# Fitting a helical minibinder to a metal-sulfur cluster assembly factor

How do you cover a patch of exposed aromatic and aliphatic side chains when charged groups line its edge? That is the problem at this site on a metal-sulfur cluster assembly factor from a Latescibacteria bacterium. Covering nonpolar surface pays, but stranding a charge away from water costs.

Target sequence: MGKDKRNLGDLRHRVLERLKGVQDPELKTDVVSLGLIRELSVDEGGRVHIVFRPTSPLCPLAFKIALDIREAAEEVEGVREVEVEAVDFLWANQLRAFLKGAREDGLT

Starting binder, 89 residues: SYEELEKAIEALKKADPKEIRKAVKELREAVKNMKEENEITATVKAAMKFFIEEFEEYGYDEENERKFRKRNREYLAFFEALLDILKNQ

Predicted complex (target, then binder):
């Protein structure tokens, strides 16, 4: 089922507002204000794609940030699927696998 | 080798609910015993300590069983991902 264009604009805005509730655990400031969110897109199927850039390419706390980003976006009404990716991160592939595994465990 | 750490994570994975606090204490000790041989092992050790502290504060809240089990699995996934980083560096 498709959504009209006004619902998509509302959806993206509501996702962005929810992401402002996600804090970097070391800096105690939200990921949006820190400029870590590099891409946020939504489509008519409720699919959300988020790209973030960790503050350090070596910091494994990016795994927590990525999971918190996905969980925040998933709480928004109208969101059916969230993909989170990291750029400039040494373990981006491991992060992708981690997020896939965490979703499967969390949905049961 | 990371055998002590791997065994502690596996013990946490298999612990029944009443044994979780004991398993987390054993994991904390295994992390304490990690040698900081390079920047990667040092940053992973610091991250594991952070996740352990959060798990001890949050993972024992049994007010909402579904939320508790979801968080427990999430922290276990963090520990397993970090172990994988150590083993594949």
């Amino acid at each position: 089922m498709g959504k009209d264009k006004r619902n998509l604009g509302d959806l993206r805005h509501r996702v962005l507002e929810r992401l402002k509730g996600v804090q970097d655990p070391e800096l105690k400031t939200d990921v949006v204000s820190l400029g870590l969110i590099r891409e946020l897109s939504v489509d008519e199927g409720g699919r959300v794609h988020i790209v973030f850039r960790p503050t350090s390419p070596l910091c494994p706390l990016a795994f927590k940030i990525a999971l918190d980003i996905r969980e925040a976006a998933e709480e928004v009404e109208g969101v059916r699927e969230v993909e989170v990716e990291a750029v400039d991160f040494l373990w981006a592939n491991q992060l992708r696998a981690f997020l896939k595994g965490a979703r499967e465990d969390g949905l049961t | 080798s990371y055998e002590e750490l791997e065994k502690a994570i596996e013990a946490l994975k298999k612990a029944d609910p009443k044994e979780i606090r004991k398993a987390v204490k054993e994991l904390r000790e295994a992390v304490k015993n990690m040698k900081e041989e390079n920047e990667i092992t040092a940053t992973v050790k610091a991250a594991m300590k952070f996740f352990i502290e959060e798990f001890e504060e949050y993972g024992y809240d049994e007010e909402n069983e579904r939320k508790f089990r979801k968080r427990n699995r999430e922290y276990l996934a963090f520990f397993e991902a970090l172990l994988d980083i150590l083993k594949n560096q």

The binder uses helices 3 and 4 to cover target P60, L61, F63, L67, W91 and F98, with target K64, D68 and E71 alongside. Every structure and binding outcome here is computed, and none is measured. Each swap is made in the binder, starting from the best design so far, which I call the reference.

## A77S

Binder A77, on helix 4, rests against target F98. With serine there, predicted binding improves, and this mutant becomes the reference. S77 keeps that contact, binder A81 also reaches the ring, and binder E74 now lies near the like-charged target D68. The contacts offer no clear explanation for the gain.

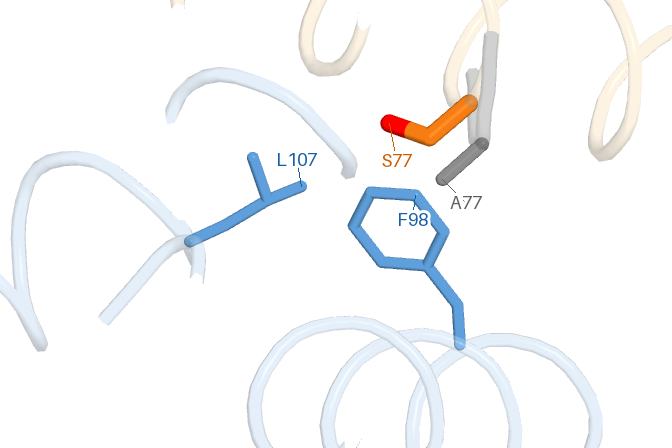
A77S beside target F98 and L107, with the old side chain gray, the new one orange and target residues blue. The close-ups each come from a single predicted structure, whose polar contacts are dashed; a bond that most other predictions lack is treated as absent in the text.

## S77A/F78H

Binder S77 touches target F98, while binder F78 nestles among target F63, K64, L67 and F98. The pair sharply diminishes predicted binding, leaving no reliable bound structure. The starting design accommodates alanine at 77, so I suspect the polar histidine in a greasy pocket, though it is not tested alone.

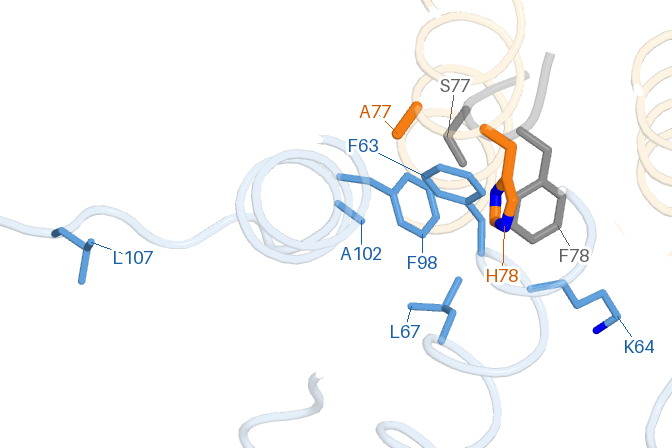
S77A/F78H with target F63, K64, L67, F98, A102 and L107.

## A47I/F50H

On helix 3, binder A47 meets target P60 and L61, and binder F50 meets target P25 and L61. On this prediction, the swaps would make binding much weaker. The binder docks differently, with I47 on target F63 and H50 on target F98. Crowding at 47, lost nonpolar packing at 50, or both could be responsible.

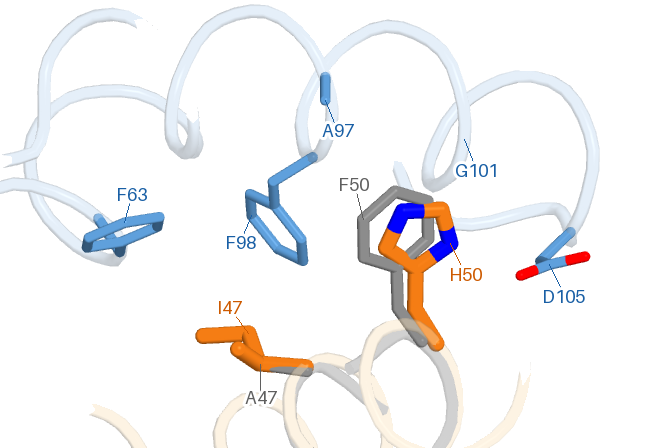
A47I/F50H with the old binder overlaid on the mutant's pose, showing target F63, A97, F98, G101 and D105.

## I40E/E74S

Binder I40 leans on target W91, and binder E74 lies against target L67, near target D68. Predicted binding suffers. E40 contacts target L90 and W91, while S74 only grazes target L67 and L107. Removing an acid near D68 ought to help, so the likely costs are a carboxylate on nonpolar surface and the shorter reach of serine.

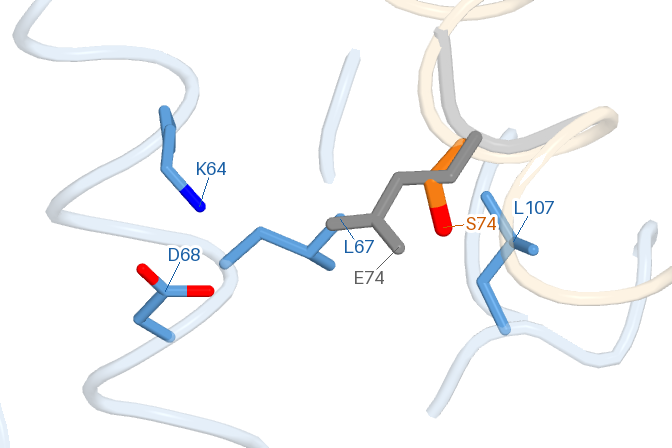
E74S with target K64, L67, D68 and L107.

## F50Y/F78Y

Binder F50 covers target P25 and L61, and binder F78 fills the pocket of target F63, K64, L67 and F98. Computed binding is enhanced, and both tyrosines join the reference. The rings keep their partners, binder E74 picks up target L107, and binder K70 loses its salt bridge to target E71. Tyrosine plausibly preserves the packing while offering a hydroxyl to water, but neither swap can claim the gain alone.

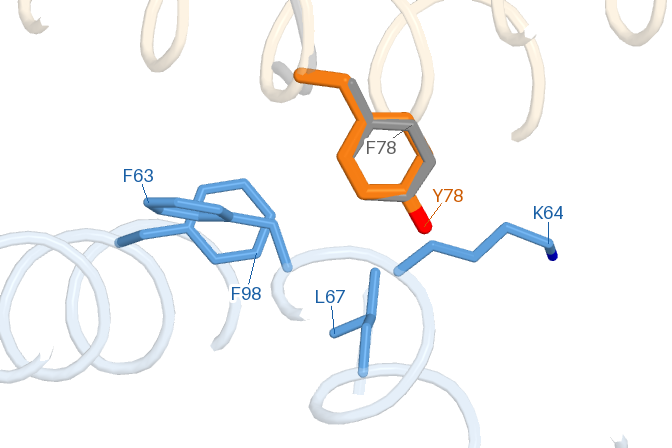
F78Y among target F63, K64, L67 and F98.

## R73S/I85W

Binder R73 brushes target D105, G106 and L107, and binder I85 sits against target F63 and W91. These swaps are expected to make binding far weaker, and no dependable complex emerges. Tryptophan may be too bulky beside the two target rings, although losing the arginine could contribute.

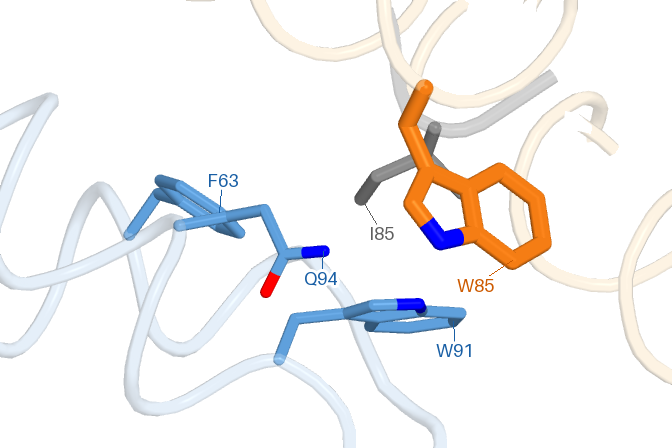
I85W overlaid on the reference pose, with target F63, W91 and Q94.

## S77M

Binder S77 has target F98 as its partner. With methionine, predicted binding is essentially unaffected, so serine stays. M77 extends to target G101 and A102, but binder Y78 loses target L67, perhaps offsetting the added contact.

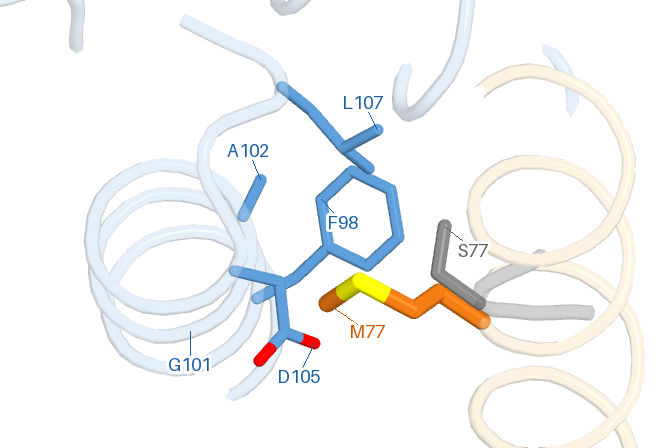
S77M with target F98, G101, A102, D105 and L107.

## T43R/E74K

Binder T43 touches target L58, and binder E74 lies on target L67 and L107, near the acidic target D68. Modelled binding is enhanced, and both swaps carry forward. R43 spans target L58 and P60, and binder Y50 gains target K64. K74 keeps both leucine contacts and forms a salt bridge with target E71. Trading repulsion for attraction while keeping a long aliphatic stem is a sensible explanation, but the arginine's packing may matter too.

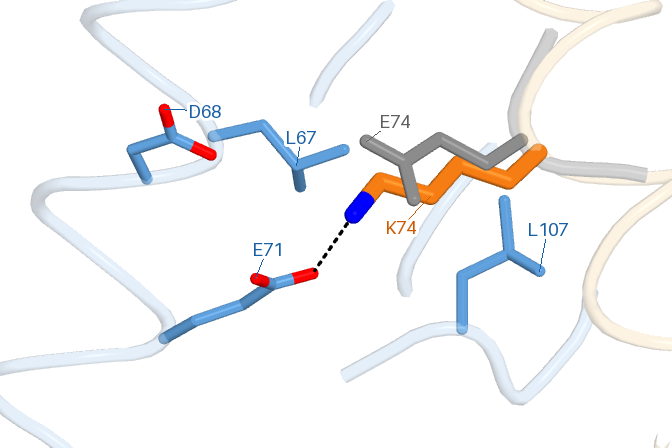
E74K with target L67, D68, E71 and L107.

## E53G/S77M

Binder E53 has no lasting target contact, and binder S77 touches target F98. On this prediction, binding would be about the same, so the reference holds. G53 makes no contact either. M77 reaches target F98, G101, A102 and L107, and binder K70 hydrogen-bonds to the backbone of target G106, without evident benefit.

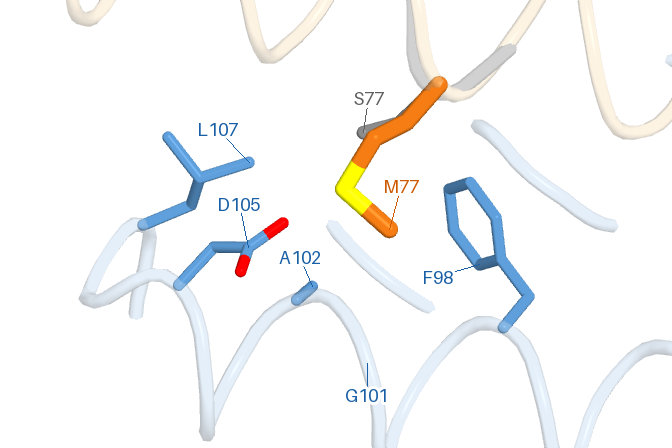
S77M with target F98, G101, A102, D105 and L107.

## K70R

Binder K70, on helix 4, rests on target L107. Predicted binding hardly moves, and lysine stays. R70 only skims that leucine, suggesting a peripheral position where either base will do.

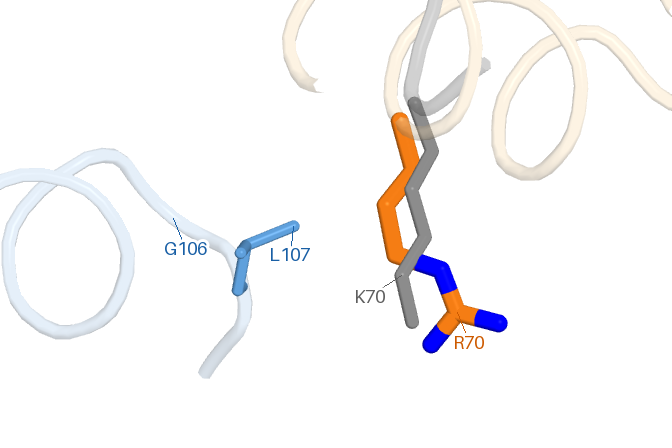
K70R near target G106 and L107.

## K70R/L82F

Binder K70 contacts target L107, and binder L82 contacts target P60. Together the swaps diminish computed binding. R70 touches target L107 and hydrogen-bonds to the backbone of target G106, F82 meets target P60 and F63, and binder K74 loses target L107. Since K70R alone is neutral, phenylalanine is the likely cause, perhaps because its rigid ring fits less well than leucine.

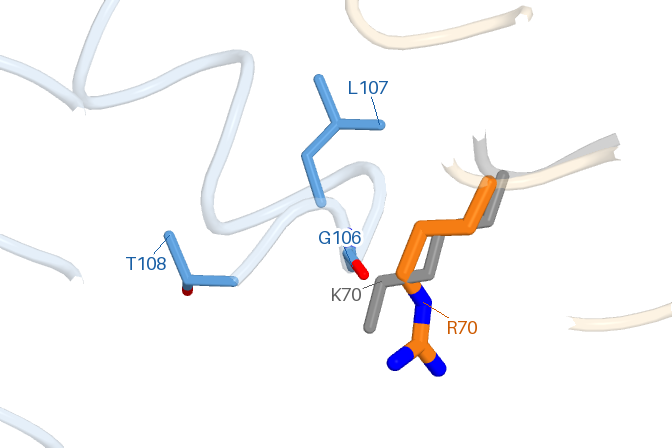
K70R with target G106, L107 and T108.

## D16T

Binder D16 sits in a loop with no regular target contact. Threonine is predicted to make little difference and is not kept. It stays clear of the target too, which probably explains the result.

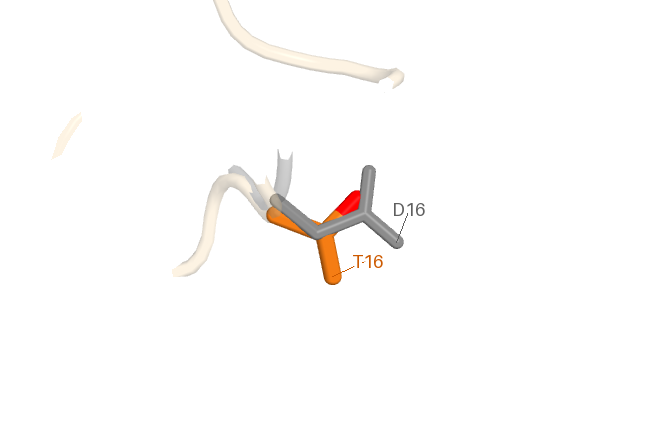
D16T, with no target residue near enough to draw.

## K87L

Binder K87 is on helix 4 but does not engage the target. Predicted binding is about unchanged, so the reference stands. L87 finds no partner either, and a hydrophobic side chain presumably needs one to help.

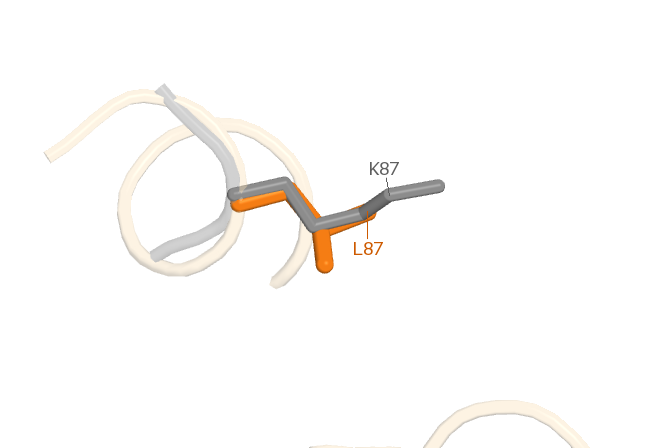
K87L, with no target residue in drawing range.

## I40E/I85V

Binder I40 and I85 both touch target W91, and I85 also meets target F63. Modelled binding is diminished. E40 contacts target L58 and W91, V85 contacts target F63, W91 and Q94, and binder L82 gains target F63. Both mutants carrying E40 fall behind, which hints that an acid is unwelcome beside the indole, but each includes a second swap.

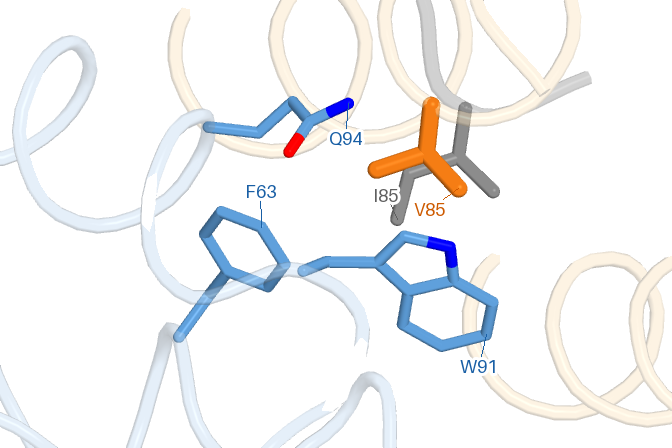
I85V with target F63, W91 and Q94.

## E57S/S77M

Binder E57, on helix 3, has no consistent target partner, while binder S77 sits on target F98. The pair is expected to leave binding much as it is, and neither swap is kept. S57 stays off the target, M77 again covers target F98, G101, A102 and L107, and binder K70 bonds to the backbone of target G106. There seems to be room at 77, but little reward for filling it.

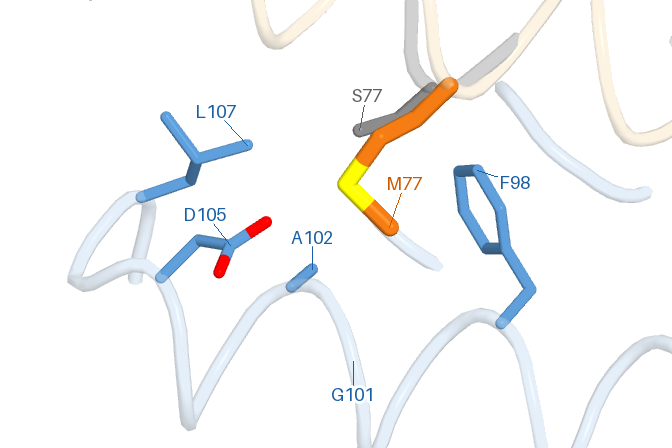
S77M beside target F98, G101, A102, D105 and L107.

## Y50F/I85S

Binder Y50 covers target P25, L61 and K64, and binder I85 covers target F63 and W91. Predicted binding suffers. F50 keeps the same partners, while S85 makes a backbone hydrogen bond with target W91 and loses target F63. Binder I40, V44 and L82 pick up target L58, P60 and F63, respectively. Lost hydrophobic bulk at 85 is a likely cost, though removing the hydroxyl at 50 may also count.

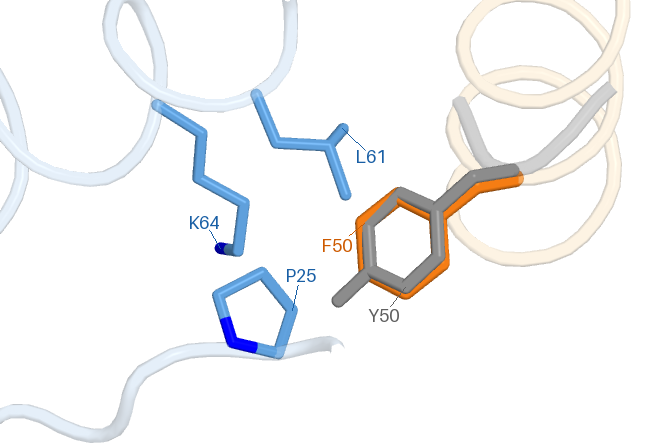
Y50F with target P25, L61 and K64.

## G59E

Binder G59 is a loop residue without a persistent target contact. Computed binding is effectively unaffected, and glycine stays. E59 also misses the target. The hydrogen bond from binder K70 to target G106 reappears, again with no apparent payoff.

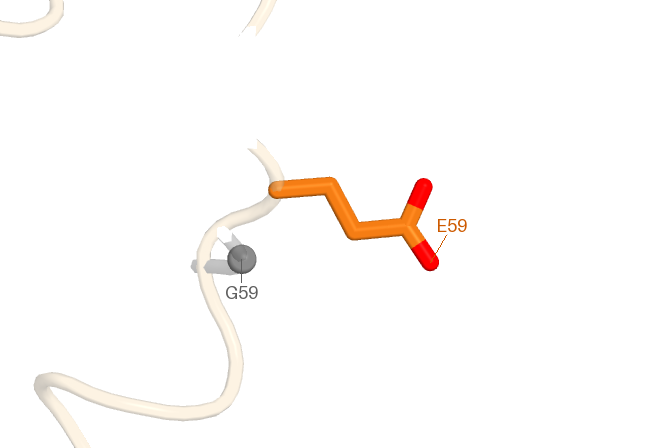
G59E, with no target residue close enough to show.

## Y78R/L82N

Binder Y78 occupies the pocket of target F63, K64, L67 and F98, and binder L82 rests on target P60. On this prediction, binding would be far weaker, with no trustworthy docking. The swaps probably strip out central nonpolar packing, and arginine would bring a positive charge near target K64. Their separate shares are unknown.

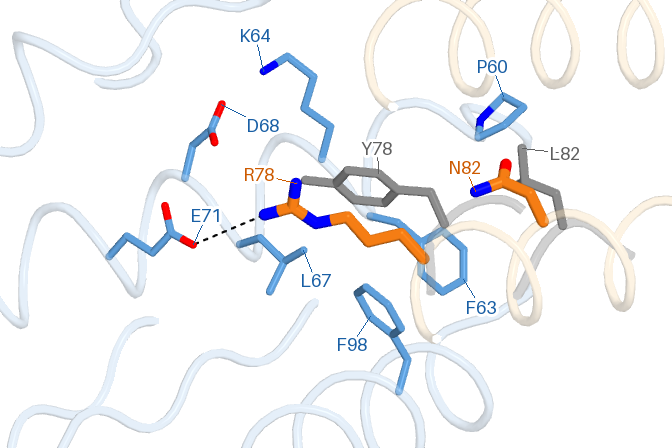
Y78R/L82N with target P60, F63, K64, L67, D68, E71 and F98.

## What this target wants from a binder

The best design is the T43R/E74K mutant, which overall carries T43R/F50Y/E74K/A77S/F78Y. It is predicted to bind far better than the start, with a confidently modelled interface.

Final binder: SYEELEKAIEALKKADPKEIRKAVKELREAVKNMKEENEITARVKAAMKYFIEEFEEYGYDEENERKFRKRNRKYLSYFEALLDILKNQ

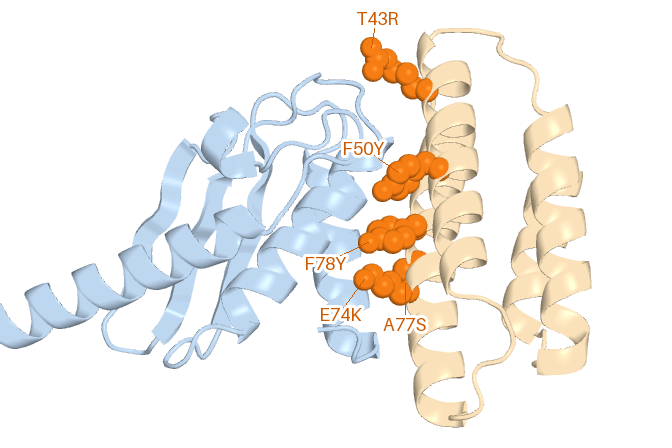
The final complex, with the target pale blue, the binder pale orange and the side chains that differ from the start as orange spheres.

The predictions favor a nonpolar center with aromatic rings at binder 50 and 78, preferably the tyrosine pair, against target L61 and F63 respectively. Around them, they favor keeping alanine at binder 47, leucine at 82 over target P60, and isoleucines at 40 and 85 against target W91. Binder F51, on target L61 and K64, and binder E54, salt-bridged to target K64, also contribute contacts but are never varied.

At the edge, the favored pair is long and basic: binder R43 over target L58 and P60, and binder K74 across target L67 toward target E71. Serine suffices at binder 77, where methionine adds contacts without predicted gain.

The predictions argue against histidine or arginine at binder 78, extra bulk at 47 or 82, an acid at 40, and a much larger or smaller residue at 85. Most of these warnings come from double swaps, so treat them as inferences. The swaps tried away from the interface make little predicted difference.